Scientist: How does a small binder grip a surface of exposed nonpolar side chains and open backbone, where it must shut out water without stranding polar groups? The target is a thioredoxin domain-containing protein from Drosophila.

Target sequence: MSAYRNRLLSLMKAHRRLTSAGSSRRQPIFDVETRKDFERRVINSDRPVVVDFHASWCCPCKALAPRLENIVSEQGGKVRLARVDIDEHGELAMDYNVGSVPSLVVINKGKVVNRMVGLQTSEYIRDWLKKVMSHDEN

Starting minibinder: MSAEEILNLLKNGNGEQAYPYAKSGYTSEESAKAIYEYYSKNPPKSESNRKIFKWFKRLYKRYFKQ

Modelled complex:
Amino acid sequence: MSAYRNRLLSLMKAHRRLTSAGSSRRQPIFDVETRKDFERRVINSDRPVVVDFHASWCCPCKALAPRLENIVSEQGGKVRLARVDIDEHGELAMDYNVGSVPSLVVINKGKVVNRMVGLQTSEYIRDWLKKVMSHDEN
Amino acid sequence: MSAEEILNLLKNGNGEQAYPYAKSGYTSEESAKAIYEYYSKNPPKSESNRKIFKWFKRLYKRYFKQ
């Protein structure tokens, strides 16, 4: 049995999986997995992050998500979208004073700079985000 | 407001109405306590309602400290 060839093939498969996983974790849109992940990817981000607090039982959250994803994708990476499930990260949501879902919290340089609560139209969200990004650049 | 009505408000994304309203001084503290005590003794049957009640408990502790 050629252990060398089997080990090489295994390493090549692991490399491909890491590349694919890295691609799926690319900015600008991601799901927060842990508190440490939130600190690294949101608090310590080099650009503004829109944090979408949501829950699987929240029907308005499901309507908001595709609107928000499209609008953030239009920004060319200038803003990121972090999705936080309050059922998985309830303490994090409480830390940011989330009462109802959906709630959007914009964090820049580790601080909350804006907030939006409830379901809104794509036009409203675009105008809102434009103002948020203009303020952050100034 | 009944426990079921508050759970439906939370399910529909109206938690700010449920908890500020419950906090606002009507029978809000009495209603929130009743919801907490009822569902603590009678756990919701569906997974969705169990998650909603878990979130309610976090908000209840934040506003009423029971």

Colleague: Every structure and outcome here reflects a model's view of the interface, with nothing measured in a lab. Initially, the binder's fourth helix makes the contacts. Its Lys51 and Ile52 lie against the target's Trp57, and its Arg58, Leu59 and Arg62 against the target's Met94. Between them, binder Trp55 nestles among the target's Trp57, Ile86, Ala93, Met94 and Val98 and hydrogen-bonds to the backbone of Gly99.

Scientist: Is binding worse or better with N8R, P20E and T27S in the binder?

Colleague: Much worse, the prediction says. None of these positions has a steady contact beforehand, and the variant cannot be placed reliably, so contacts offer no explanation. The starting sequence remains the working design.

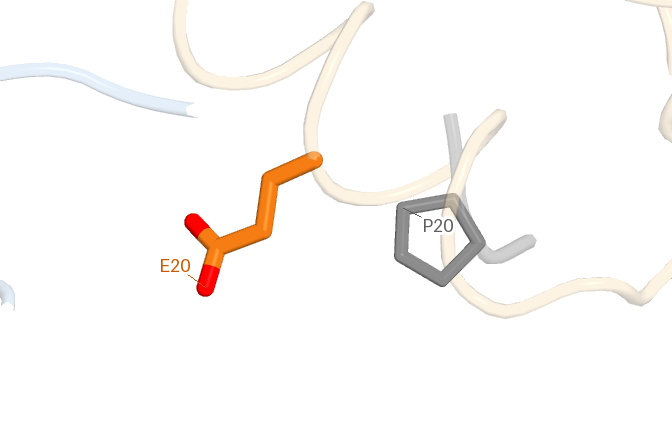
P20E is overlaid on the earlier pose, old side chain gray and new orange, with no target residue near enough to appear in the usual blue. Only one of the repeated predictions is pictured each time, with dashes for its possible hydrogen bonds; the description keeps to bonds found in a majority of the models.

Scientist: Do N8R, P20E, K23I and E29K damage the interface?

Colleague: No, they are predicted to benefit binding, and this becomes the working design. In the binder's second helix, previously uninvolved positions reach the target: Glu20 rests on its Pro60, and Ile23 grazes its Ser100 and Val101. Binder Arg8 and Lys29 make no lasting contact. A broader footprint may explain the gain, but no single swap can claim it.

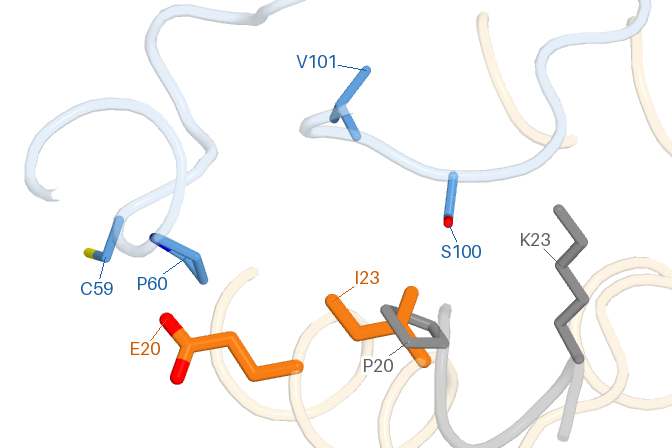
K23I and P20E appear near target Cys59, Pro60, Ser100 and Val101, with the old binder overlaid on the new pose.

Scientist: Should A34V, N49S and K61Y be avoided?

Colleague: No, they boost predicted binding, and all are carried forward. These positions in the third and fourth helices have no steady target contact before or after. Any benefit is presumably indirect, perhaps through the binder's own packing.

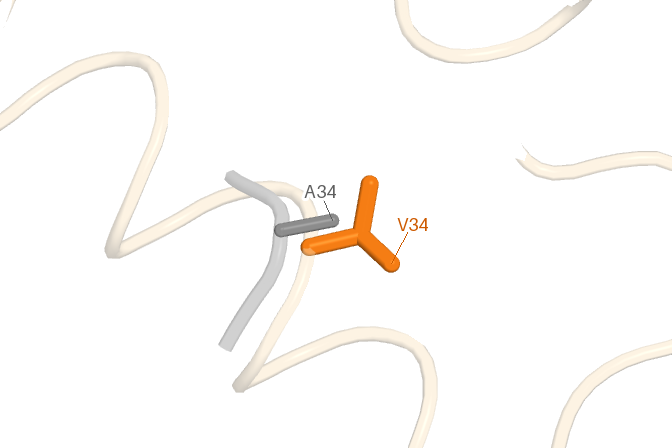
A34V is shown with no target residue close enough to draw.

Scientist: What would you expect from R58M and L59A?

Colleague: Far weaker binding is predicted, with no trustworthy pose. In the working design, binder Arg58 lies on the target's Gly90 and Met94, and binder Leu59 on its Met94 and Gly99. Methionine drops the charge and alanine removes most of a nonpolar side chain, possibly uncovering Met94.

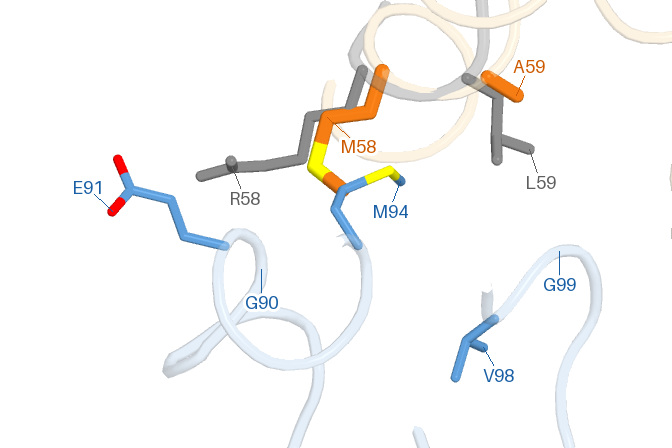
R58M and L59A are overlaid on the earlier pose near target Gly90, Met94 and Gly99.

Scientist: Will the target be bound less tightly after E20S, R58E and L59R?

Colleague: Yes, much less tightly in the model, which finds no convincing arrangement. Serine shortens the side chain meeting the target's Pro60, glutamate brings negative charge near its Glu91, and arginine puts charge where leucine covered its Met94. Any of these could hurt.

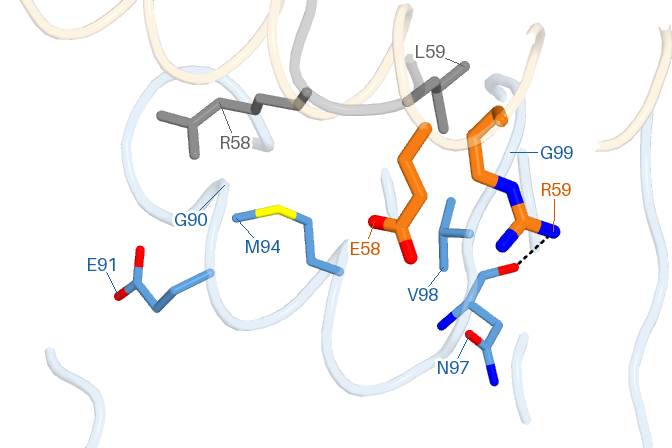
L59R and R58E are shown near target Gly90, Glu91, Met94 and Gly99.

Scientist: Is it worse or better with E16D, Y19W and E20H?

Colleague: Predicted binding is far worse. In the working design's second helix, Glu16 leans on the target's Trp57, while Tyr19 packs against its Trp57 and Val101 and hydrogen-bonds to the Val101 backbone. The new Trp19, lacking tyrosine's hydroxyl, only brushes Trp57, and binder Asp16 and His20 lose contact. Binder Trp55 also loses its hydrogen bond. New bonds from binder Gly25 and Thr27 to the target's Ser100 and Gly99 apparently cannot compensate.

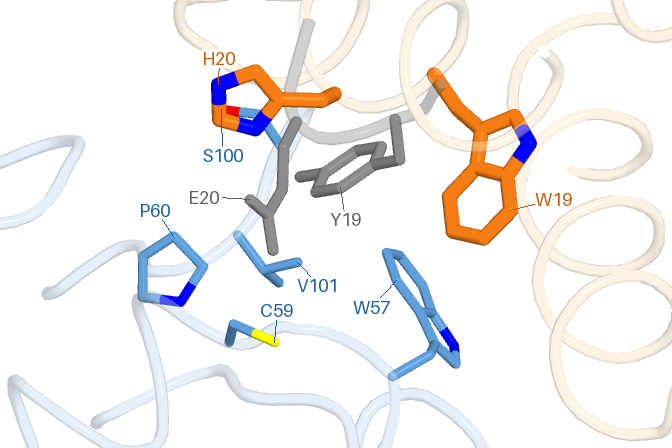
Y19W and E20H are shown near target Trp57, Pro60 and Val101.

Scientist: Could you tell me whether T27S and S28Q harm the interface?

Colleague: They are predicted to help it, and both join the working design. The binder's loop residue 27 still makes no steady contact, and Gln28, in the third helix, sits on the target's Gly99 as serine did, so the contacts leave the gain unexplained. All the swaps from the failed first round are now present, which shows how much context matters.

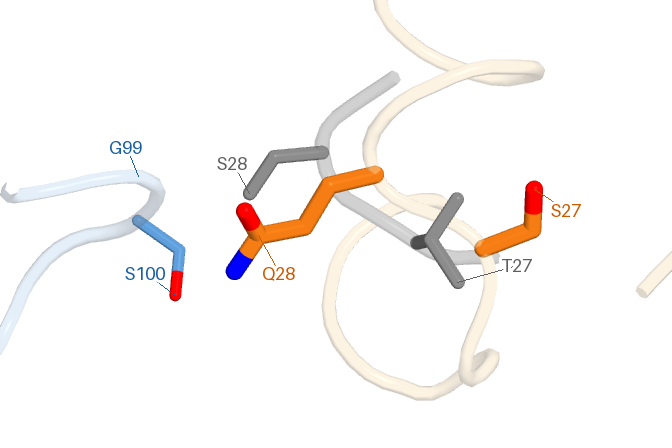
S28Q and T27S are shown near target Gly99 and Ser100.

Scientist: Are Y19L and E20I ones to avoid?

Colleague: Yes, predicted binding drops. Binder Leu19 keeps none of tyrosine's contacts, and Ile20 only skims the target's Trp57, Cys59 and Pro60. Binder Ile23 picks up Trp57 while Glu16 lets go of it. Nonpolar character alone seems a poor substitute for tyrosine's reach and hydroxyl, though the second swap clouds that inference.

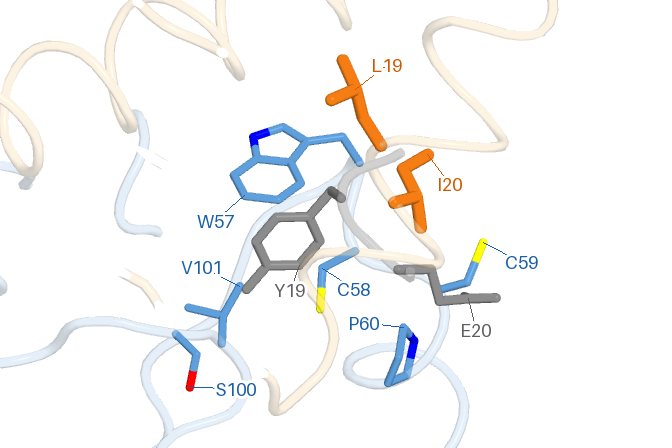
Y19L and E20I are shown near target Trp57, Cys59, Pro60 and Val101.

Scientist: What would happen with E16R, E20Q, K51P and R58Y?

Colleague: Much weaker binding is predicted, and no dependable pose emerges. In the working design, binder Lys51 lies against the target's Trp57 and Asp87. Proline removes its charge and may distort the main binding helix, but the other swaps also alter contacts, with the target's Trp57, Pro60 and Met94.

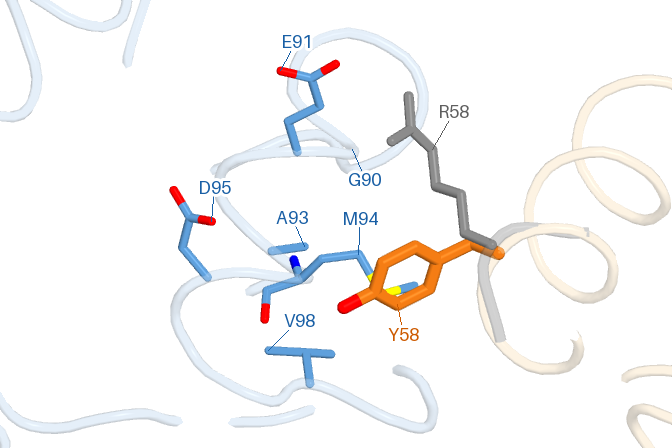
R58Y is overlaid on the earlier pose near target Gly90, Glu91 and Met94.

Scientist: Is the target held less tightly after L9T, Q28A and I52A?

Colleague: Yes, far less tightly by prediction. Binder Ala52 still meets the target's Trp57, but Ala28 slips from its Gly99 to graze Ser100. Binder Tyr19 loses its hold on Val101, hydrogen bond included, despite added packing from binder Ile23 and Phe56. Position 9 makes no steady contact, so L9T could act through the fold.

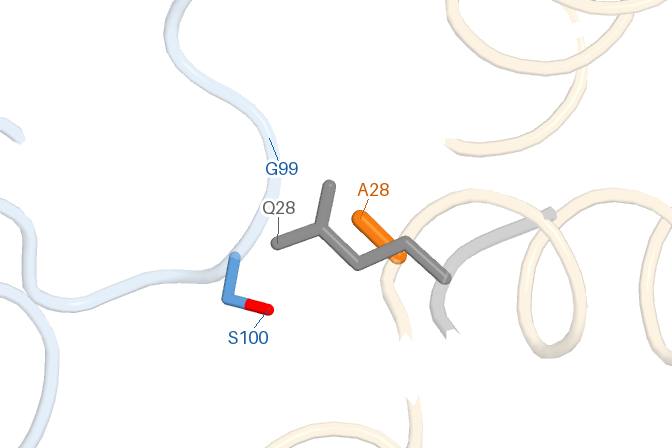
Q28A is shown near target Gly99 and Ser100.

Scientist: Worse or better with E20K, K51D, L59Q and R62E?

Colleague: Far worse in the model, with no credible placement. Binder Arg62, which by now packs on the target's Asn97 and hydrogen-bonds to its Val98 backbone, becomes a glutamate that cannot donate that bond. Binder Asp51 could repel the target's Asp87, Gln59 makes a nonpolar contact polar, and Lys20 reverses the charge beside the target's Pro60.

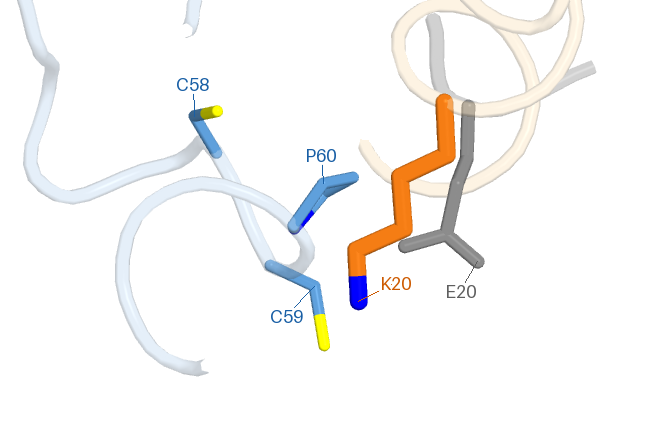
E20K is overlaid on the earlier pose near target Cys58, Cys59 and Pro60.

Scientist: Do Y19Q, I52V, R58N and L59V damage the interface?

Colleague: Yes, predicted binding suffers badly, and the pose becomes uncertain. Every replacement is smaller, which may leave gaps around the target's Trp57, Met94 and Val101.

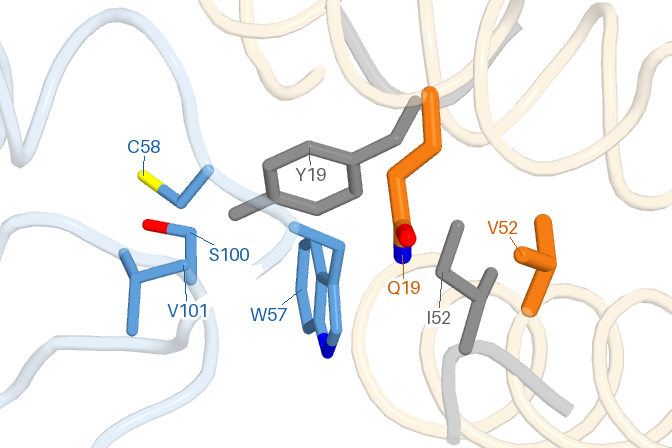
Y19Q and I52V are shown near target Trp57 and Val101.

Scientist: Should we avoid E16P, Q28V, K51H and R62M?

Colleague: As a set, yes, since computed binding falls sharply. Binder His51 keeps lysine's partners, but Pro16 and Val28 make only glancing contact. Binder Met62 gives up the bond to the target's Val98 and merely grazes its Met94, while binder Trp55 loses its bond to Gly99. Leaving that target backbone unpaired may be costly.

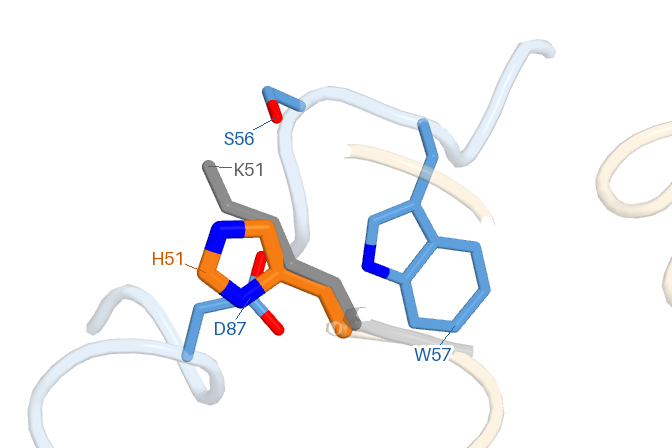
K51H is shown near target Ser56, Trp57 and Asp87.

Scientist: What do you expect from E16K, Y19W and I23H?

Colleague: The prediction is much weaker binding, with no reliable pose to inspect. The second helix again loses the hydroxyl that reaches the target's Val101, along with a charge reversal beside its Trp57 and a more polar residue near its Pro60. The effects cannot be separated.

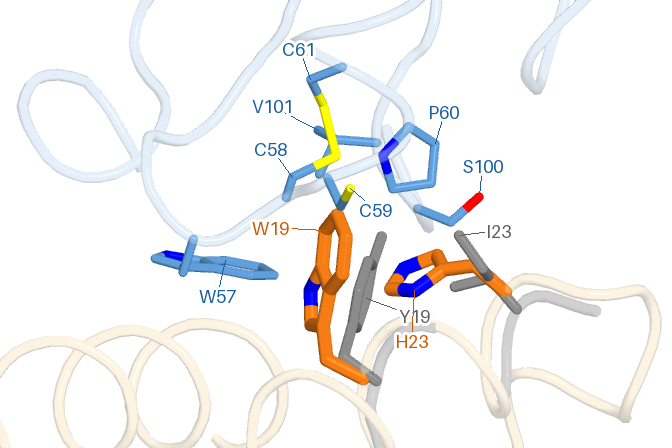
Y19W and I23H are overlaid on the earlier pose near target Trp57, Pro60, Ser100 and Val101.

Scientist: Will the grip loosen after W55L and R58H?

Colleague: Yes, greatly, according to the model, which cannot settle on a complex. Leucine probably cannot fill the nonpolar hollow that binder Trp55 occupies, and it has no ring NH to offer the target's Gly99. Histidine also has less reach than arginine across the target's Gly90 and Met94.

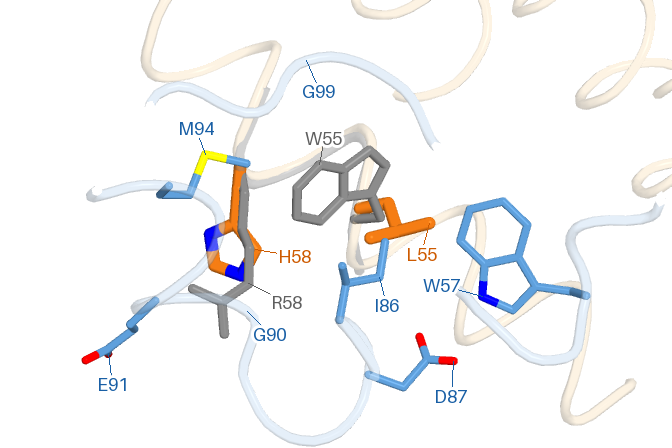
W55L and R58H are overlaid on the earlier pose near target Trp57, Ile86, Gly90, Met94 and Gly99.

Scientist: Is binding worse or better with R58E and R62L?

Colleague: It is predicted to be much worse, and the placement is unreliable. Leucine cannot replace arginine's bond to the target's Val98 backbone, and glutamate may be unwelcome near its Glu91.

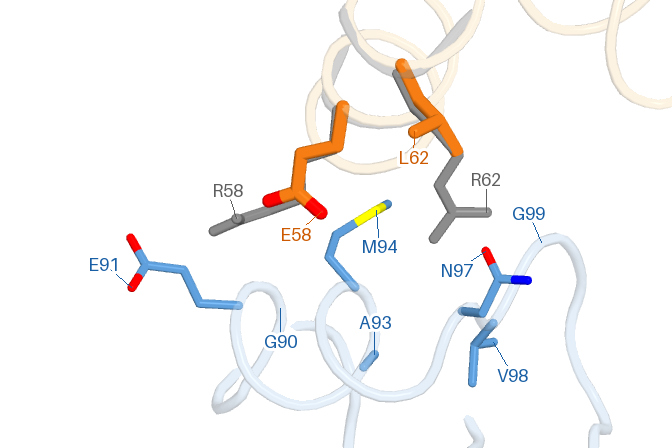
R58E and R62L are overlaid on the earlier pose near target Glu91, Met94, Asn97 and Val98.

Scientist: Would Y26M, Q28A, Y38K and I52A hurt the interface?

Colleague: Yes, modelled binding suffers heavily. Binder Ala28 and Ala52 still meet the target's Gly99 and Trp57, though with less surface. Binder Arg62 trades its Val98 bond and Asn97 packing for a hydrogen bond to the target's Asn97. Neither replaced tyrosine contacts the target steadily, but they may support the fold.

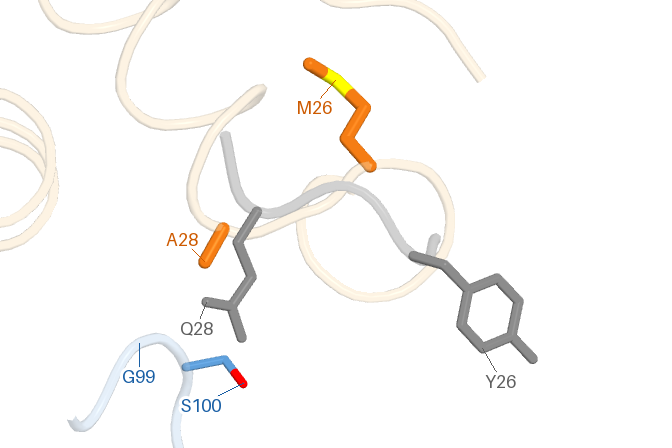
Q28A and Y26M are shown near target Gly99 and Ser100.

Scientist: Should E20Q and R58K be avoided?

Colleague: Together, yes, because predicted binding drops steeply. Yet binder Gln20 still rests on the target's Pro60, and binder Lys58 keeps Gly90 and Met94 while adding a salt bridge to the target's Glu91. The contacts do not explain the loss, and a new salt bridge evidently guarantees nothing.

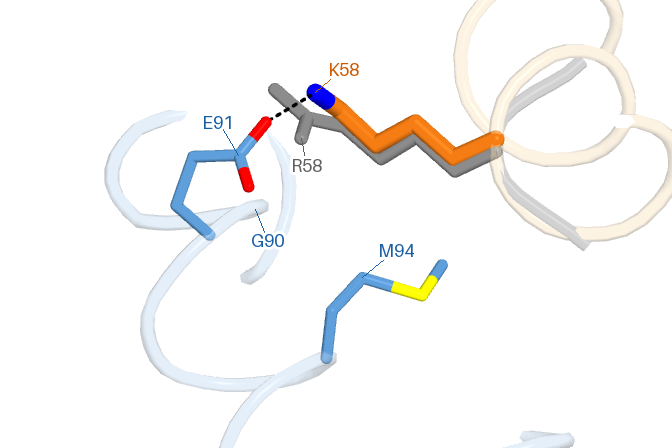
R58K is shown near target Gly90, Glu91 and Met94.

Scientist: Which design comes out best?

Colleague: The working design from round seven, carrying N8R, P20E, K23I, T27S, S28Q, E29K, A34V, N49S and K61Y. Its modelled interface is confident, and it is predicted to bind far better than the start.

Final sequence: MSAEEILRLLKNGNGEQAYEYAISGYSQKESAKVIYEYYSKNPPKSESSRKIFKWFKRLYYRYFKQ

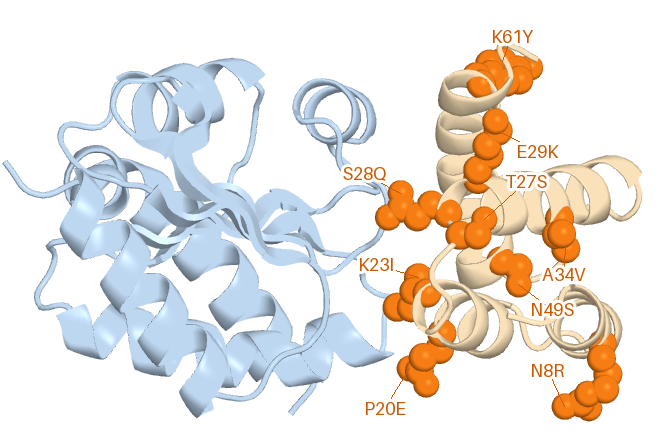
The final complex shows the target in pale blue and the binder in pale orange, with side chains that differ from the start as orange spheres.

Scientist: So what does this target want from a binder?

Colleague: The predictions favor a large aromatic hydrogen-bond donor, binder Trp55, in the hollow beside the target's Trp57 and Met94, flanked by full-sized nonpolar Ile52 and Leu59. They favor long, positive side chains along that helix: Lys51 by the target's Asp87, Arg58 over its Met94, and Arg62 reaching its Val98 backbone. Elsewhere, they favor binder Tyr19 bonding to the target's Val101 backbone, Glu16 against its Trp57, Glu20 against its Pro60, and Gln28 over its Gly99.

They disfavor shrinking these side chains, reversing their charges, introducing proline at these contacts, or losing the bonds to the target's backbone. Since the swaps always come in groups, each preference for a single position remains an inference.